User: The target is a bacterial nickel-type superoxide dismutase maturation protease: MRWFSSYRLHGHSLAPRLPQHSLIISMRWPSRWRLTPGATVVVEHPRLGQLVKRLHRIDDNGRLWLRGEHPDGLSSEQMGPVSRQCIKGRVVFSVAATPSSHQLRHGA

The starting binder is a nanobody, numbered sequentially along its chain: DVQLVESGGGLVQPGGSLRLSCAASGFTFSIYVMGWFRQAPGKEREFIGAIYNEGSDTFYAVSVKGRFTISRDNSKNTLYLQMNSLRPEDTAVYYCAANYGVRGADEGPQYWGQGTLVTVSS

In silico complex, binder last:
């Protein structure tokens, strides 16, 4: 059984902490396991597709509200809540991209 | 306080083997997902692999899959990396890292080791 997946981030929603092209390692997170606000999660959103976002809060009906970290990104209200089954994994390791070094390496 | 201390690095010939250890203290090791990273001179840090807190599942980067094996002994608070069929491109400083696997936390590792140097050269 495969518990881990890896991703390269696209977009800016977790910038500046995790810029575009950062490496994300996620782990499957069974529904029985506790998931707390502040975790970064991989989501199969019913309308928006695959996202990597922070869990903002869990409401009284057990629905999960997501957020980005960039001020120009979608708000929790714009994304709307998702059910627990939409969570495909929790991020457990990451390597932040270094945009200035990355650009210099490509230019050299 | 929390410590992760890698050991077992050294000079080895291509095709050789090394076993790295990461001794953990100051936290409940058995509830942390553990990972290995490496950084070669002039390169960005590379993820090597991770192991589930119960030791039942592992994940490996393509560059090391089939050659490296991650294991852990929760009774000894120790993480291991068995490296076989070593190549010159495996030369790097190797780091262990810990993430709070069964509770919510930031996605980055909470703790890093100081690193141990592995040099693969004839």
């Amino acid at each position: 059984m495969r518990w881990f997946s890896s991703y390269r981030l696209h977009g800016h929603s977790l910038a500046p902490r995790l810029p575009q092209h950062s490496l994300i390692i996620s782990m499957r997170w069974p529904s029985r396991w506790r998931l707390t606000p502040g975790a970064t999660v991989v989501v199969e959103h019913p309308r928006l597709g695959q996202l990597v976002k922070r869990l903002h809060r869990i409401d009284d009906n057990g629905r999960l509200w997501l957020r980005g970290e960039h001020p120009d990104g979608l708000s929790s209200e714009q994304m709307g809540p998702v059910s627990r089954q939409c969570i495909k994994g929790r991020v457990v390791f990451s390597v932040a991209a270094t945009p200035s070094s990355h650009q210099l390496r490509h230019g050299a | 306080d929390v410590q992760l201390v890698e050991s077992g690095g050294g000079l080895v010939q291509p095709g050789g083997s090394l076993r790295l250890s990461c001794a953990a203290s100051g936290f409940t090791f058995s509830i942390y997902v553990m990972g290995w990273f490496r950084q070669a001179p002039g390169k960005e840090r590379e993820f090597i692999g991770a192991i589930y807190n119960e030791g039942s599942d592992t994940f490996y980067a393509v560059s090391v899959k089939g050659r490296f094996t991650i294991s852990r002994d929760n009774s000894k608070n120790t993480l291991y990396l068995q490296m076989n069929s070593l190549r010159p491109e495996d030369t790097a400083v190797y780091y262990c890292a810990a993430n709070y696997g069964v509770r919510g936390a930031d996605e980055g590792p909470q703790y890093w080791g100081q690193g141990t140097l592995v040099t693969v050269s004839s």

Expert: Every structure and binding outcome here is predicted rather than measured.

User: Do V33W and D57W improve the nanobody's binding?

Expert: No, predicted binding declines sharply. V33 in CDR1 sits against target F4, M27 and F93, while D57 in CDR2 hydrogen-bonds to the backbone of target W3. The variant cannot be placed reliably. Tryptophan may crowd the hydrophobic patch, but neither edit is isolated.

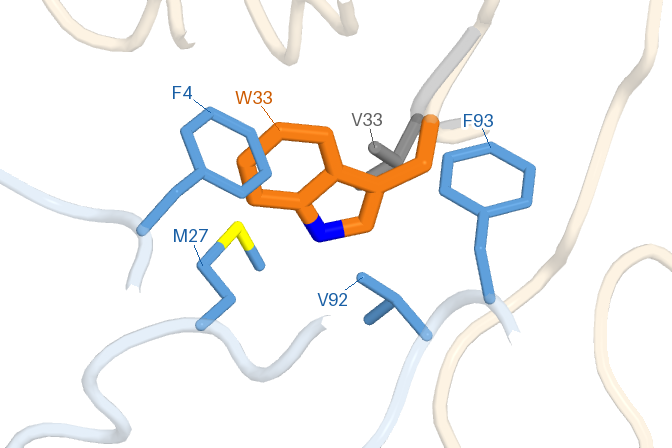
V33W beside target F4, M27 and F93, with the old side chain gray, the new one orange and target residues blue. Each close-up shows one of several predicted models, with close polar atoms joined by dashes; the text goes by what most predictions agree on, which may be fewer bonds.

User: What is the impact of M34S, Y100W and E107L?

Expert: Predicted binding strength decreases greatly, with no dependable pose. M34 in CDR1 grazes target F93. In CDR3, Y100's backbone bonds to target R90, and E107 forms a salt bridge with target R17 and a hydrogen bond with T40. Leucine's side chain can make neither, though any of the edits could contribute.

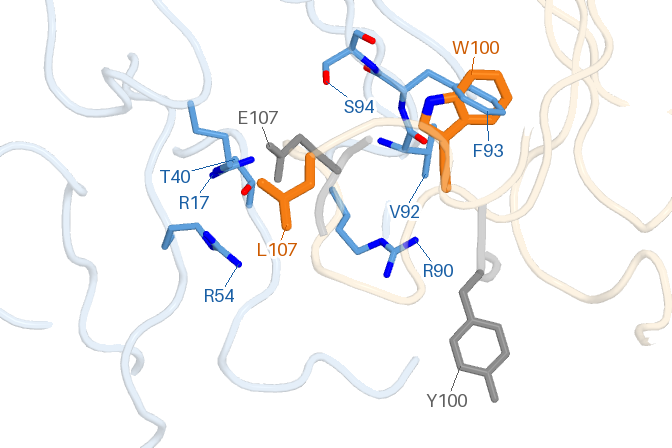
E107L and Y100W near target R17, T40 and R90.

User: How does binding shift with A50L and D57F?

Expert: It shifts downward in the prediction. The small A50 in CDR2 fits against target F4 and F93, and D57 meets target W3. Both replacements add hydrophobic bulk, but without a trustworthy pose, crowding is only a guess.

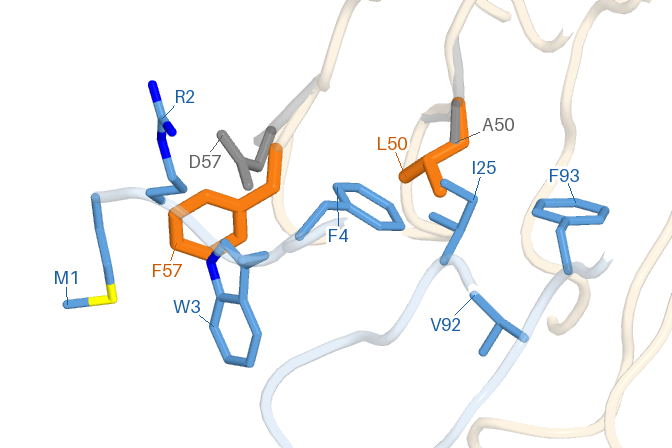
A50L and D57F near target W3, F4 and F93.

User: Do V33W and E107Q improve on the running best?

Expert: No, predicted binding declines steeply, and the placement is uncertain. Tryptophan again replaces the compact valine at the target's hydrophobic patch, while glutamine removes the charge that pairs with target R17. Their effects cannot be separated.

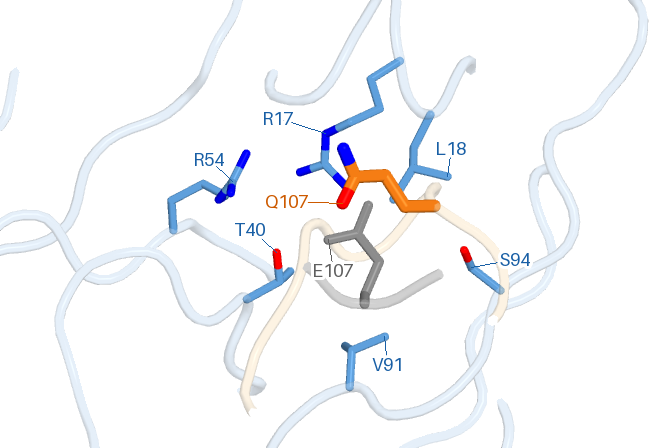
E107Q near target R17, L18 and T40.

User: What does G35L do to binding strength?

Expert: Predicted strength decreases greatly. G35 in CDR1 lies just within reach of target F93. No reliable complex emerges with leucine, suggesting there is little room where glycine has no side chain.

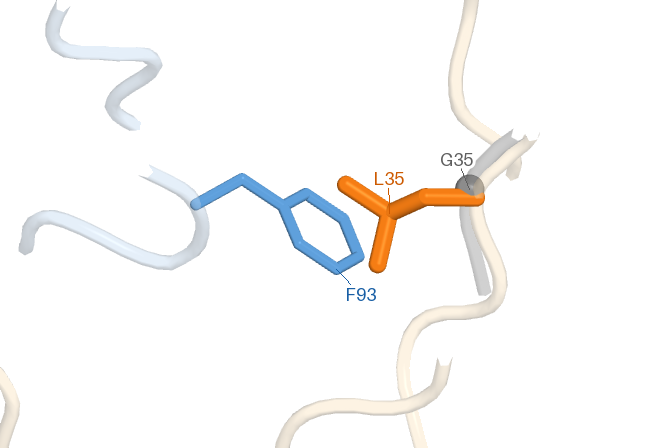
G35L beside target F93.

User: Does binding shift with M34K?

Expert: It is predicted to shift downward, with no clear pose. M34's faint contact with target F93 does not explain this. The position usually points into a nanobody's core, so a buried charge may disturb the fold.

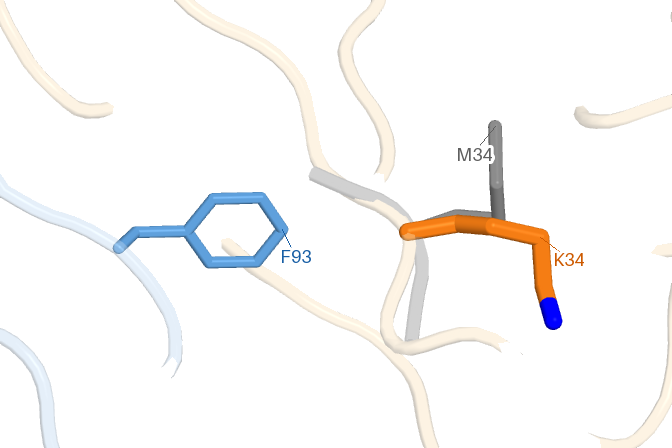
M34K beside target F93.

User: Does A50E improve binding?

Expert: No, predicted binding declines. Alanine's methyl group rests on target F4 and F93, whereas the glutamate variant has no convincing placement. A larger, charged group probably suits those aromatic rings poorly.

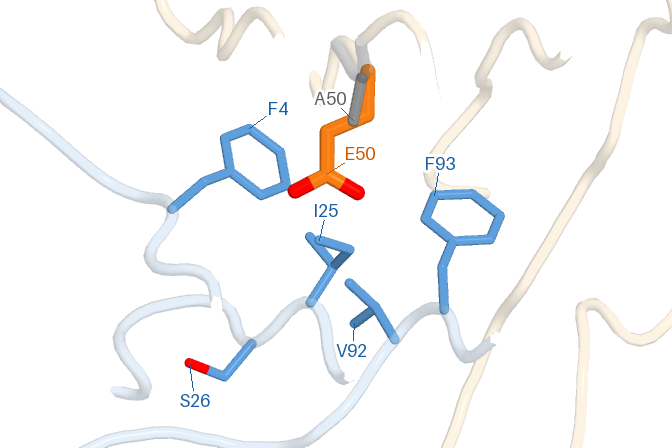
A50E near target F4, I25 and F93.

User: Identify the impact of G108T.

Expert: Predicted binding strength increases, and this variant replaces the start as the running best. This CDR3 position trades light contact with target V92 and S94 for light contact with R90, while binder framework W112 gains packing against target V95. Threonine may help by restricting a flexible loop.

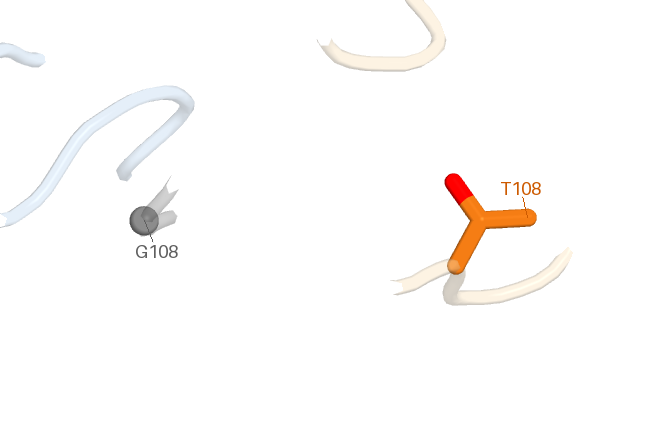
G108T in the binder.

User: With T108 carried forward, how does binding shift with G35R, R103V and T108Y?

Expert: It shifts far downward in the prediction, leaving no reliable pose. Beforehand, R103 in CDR3 has no steady partner, while G35 and T108 skim target F93 and R90 respectively. Crowding at 35 would agree with G35L, although the other edits may matter too.

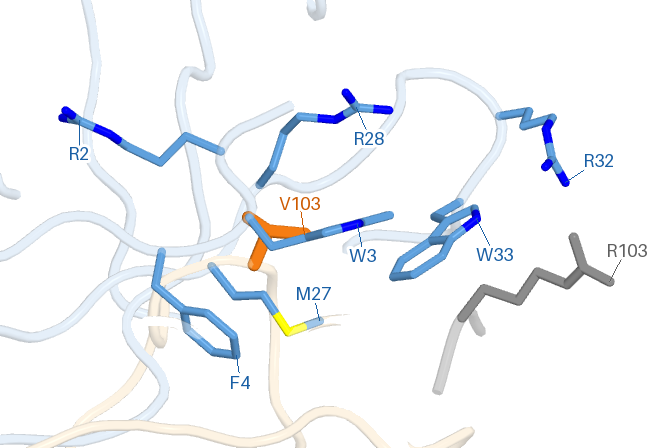
R103V with target W3, M27, R32 and W33.

User: Do A98W and R103Y, both in CDR3, improve binding?

Expert: No, predicted binding declines. Position 98 loses its slight contact with target F93, and Y103 only brushes target T36, P37 and R90. The binder moves, gaining packing against target F93 and I25 through A50 and F59, but losing contacts that include Y100's backbone bond to target R90. The rearrangement seems to cost more than it returns.

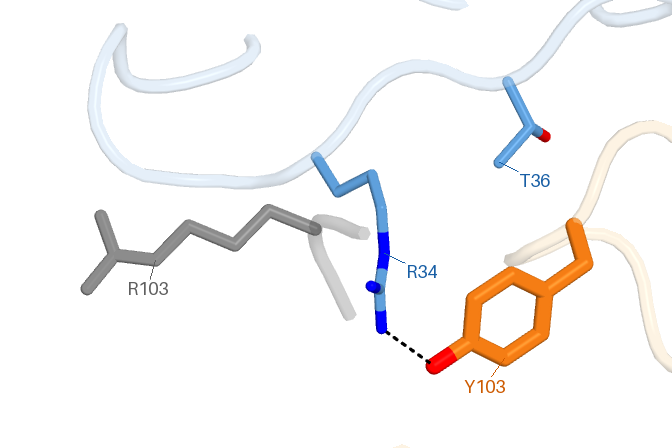
R103Y near target R34 and T36.

User: What is the effect of V33S and E107Q?

Expert: Predicted binding strength decreases greatly, and the complex is unresolved. In the running best, E107 merely rests against target G38, while V33 still meets target F4, M27 and F93. Small, polar serine plausibly covers that patch poorly, but it is not tested alone.

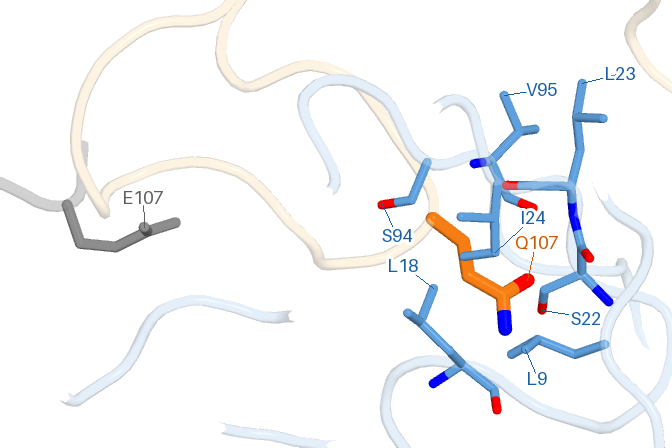
E107Q with target L18, L23 and S94.

User: Which way does binding move with G35F and Y52W?

Expert: Far downward, by prediction. G35 borders target F93, and Y52 in CDR2 lies against target M27 and W33. The bulkier variant has no credible placement. This again fits a lack of space at 35, leaving Y52W's own effect unknown.

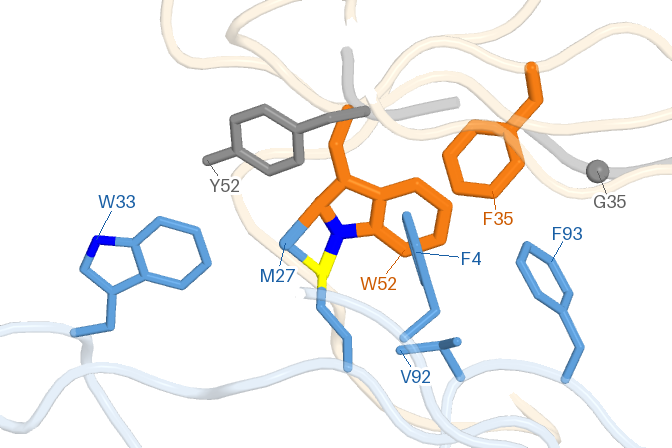
G35F and Y52W near target M27, W33 and F93.

User: Do Y100R and V102R improve on the running best?

Expert: Yes, predicted binding improves, and both CDR3 edits are kept. R100 preserves the backbone bond to target R90. R102 grazes target W29, as valine does, and also reaches W33. Binder N99 gains a hydrogen bond to target R90. Arginine can interact favorably with tryptophan rings, but these contacts are light and neither edit earns sole credit.

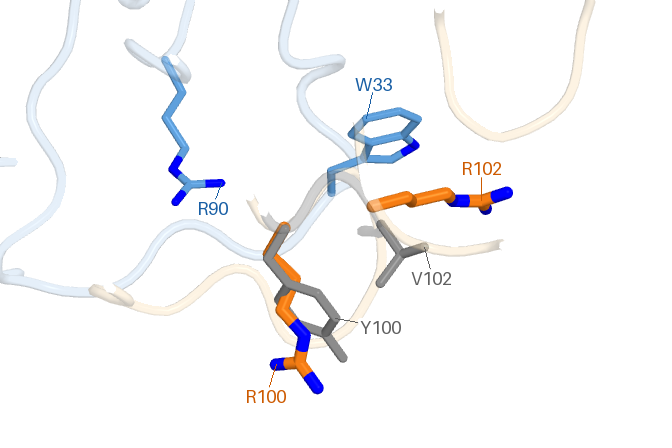
Y100R and V102R near target W33 and R90.

User: Identify the impact of D57Y.

Expert: Predicted binding strength increases, so Y57 joins the running best. It gives up aspartate's hydrogen bond to target W3 but keeps the packing, perhaps benefiting from ring-to-ring contact. The gain comes despite binder N99 losing its bond to target R90 and E107 loosening from target G38. It also cautions against blaming the earlier paired losses on an aromatic at 57.

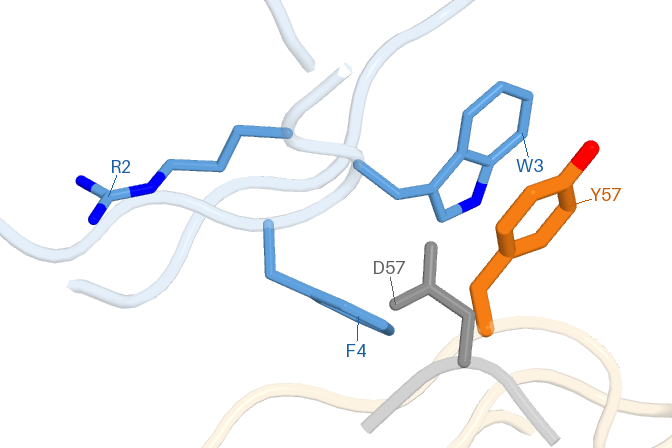
D57Y beside target R2, W3 and F4.

User: How does binding shift with Y52T, A105Q and E107P?

Expert: It shifts upward in the prediction, and all three carry forward. T52 keeps contact with target F4 but releases M27 and W33. In CDR3, position 105 exchanges a backbone bond to target R90 for a light touch on T36, and P107 settles against target G38. Binder D106 gains hydrogen bonds to target T36. Proline may hold the loop in a helpful shape, though no edit is isolated.

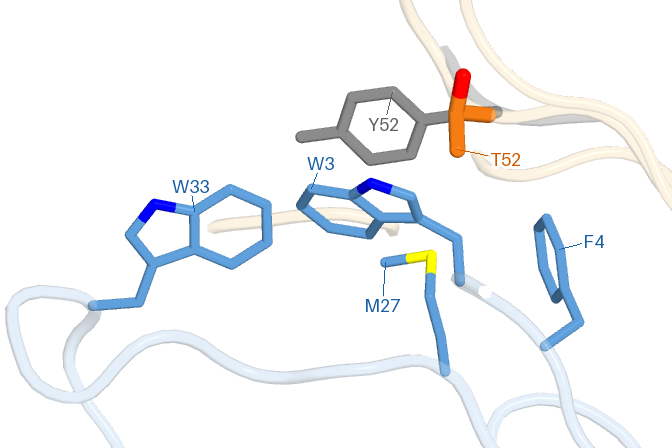
Y52T near target F4, M27 and W33.

User: Does R100S improve binding?

Expert: No, predicted binding declines. Serine loses the backbone bond to target R90, and binder D106 loses its bonds to target T36, despite new contacts elsewhere. Both tyrosine and arginine support the R90 bond, so a larger side chain may help position the loop.

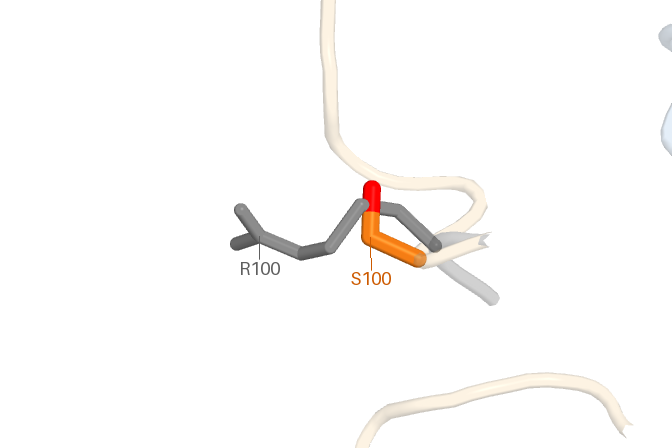
R100S in the binder.

User: What do N99I, Q105S and D106Q do to binding strength?

Expert: Predicted strength decreases greatly, with no dependable pose. In the running best, N99 bonds to the backbone of target V92, Q105 skims target T36, and D106 both bonds to T36 and forms a salt bridge with target R90. Losing N99's amide and D106's charge could undo this network, but each edit's share is unknown.

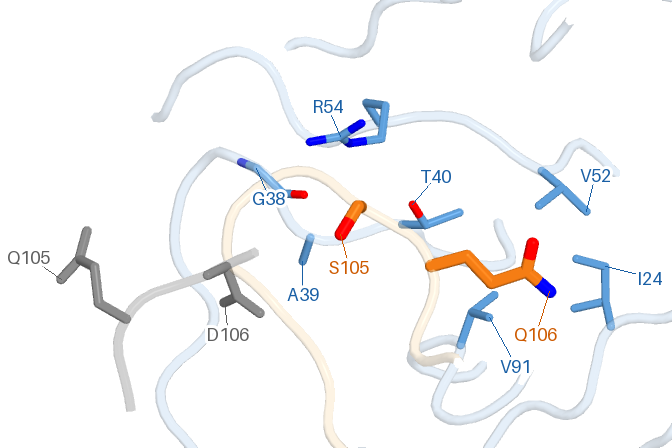
D106Q and Q105S near target G38, A39 and T40.

User: Which design is best overall?

Expert: The variant carrying Y52T, D57Y, Y100R, V102R, A105Q, E107P and G108T, which is predicted to bind far better than the start: DVQLVESGGGLVQPGGSLRLSCAASGFTFSIYVMGWFRQAPGKEREFIGAITNEGSYTFYAVSVKGRFTISRDNSKNTLYLQMNSLRPEDTAVYYCAANRGRRGQDPTPQYWGQGTLVTVSS

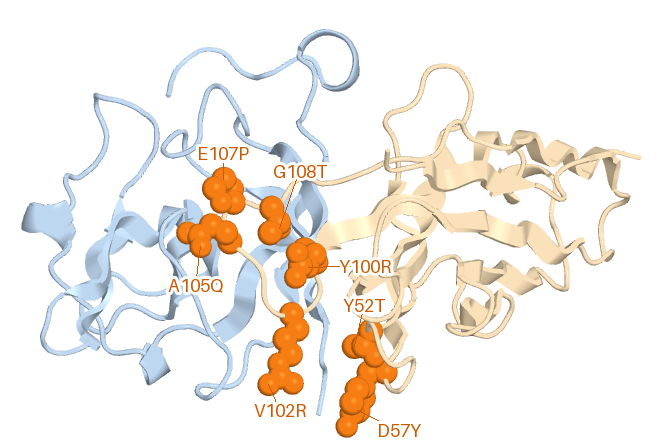
The final complex, with the target pale blue, the binder pale orange and side chains that differ from the start as orange spheres.

User: What does this target want from a binder?

Expert: The predictions favor a close hydrophobic fit around target F4, M27, F93 and V95. On the binder, that means compact V33 and A50, glycine at 35, and framework aromatics F37, F59 and W112. Tyrosine at 57 suits target W3.

They also favor a polar CDR3 network: N99's amide on the backbone of target V92, D106's acid near target T36 and R90, and R100's backbone and T108 bonding to R90. P107 may help shape this loop.

They disfavor bulk at binder position 35, lysine at 34, glutamate at 50 and serine at 100. Replacing V33, N99 or D106 also looks risky, although that evidence comes only from combined edits.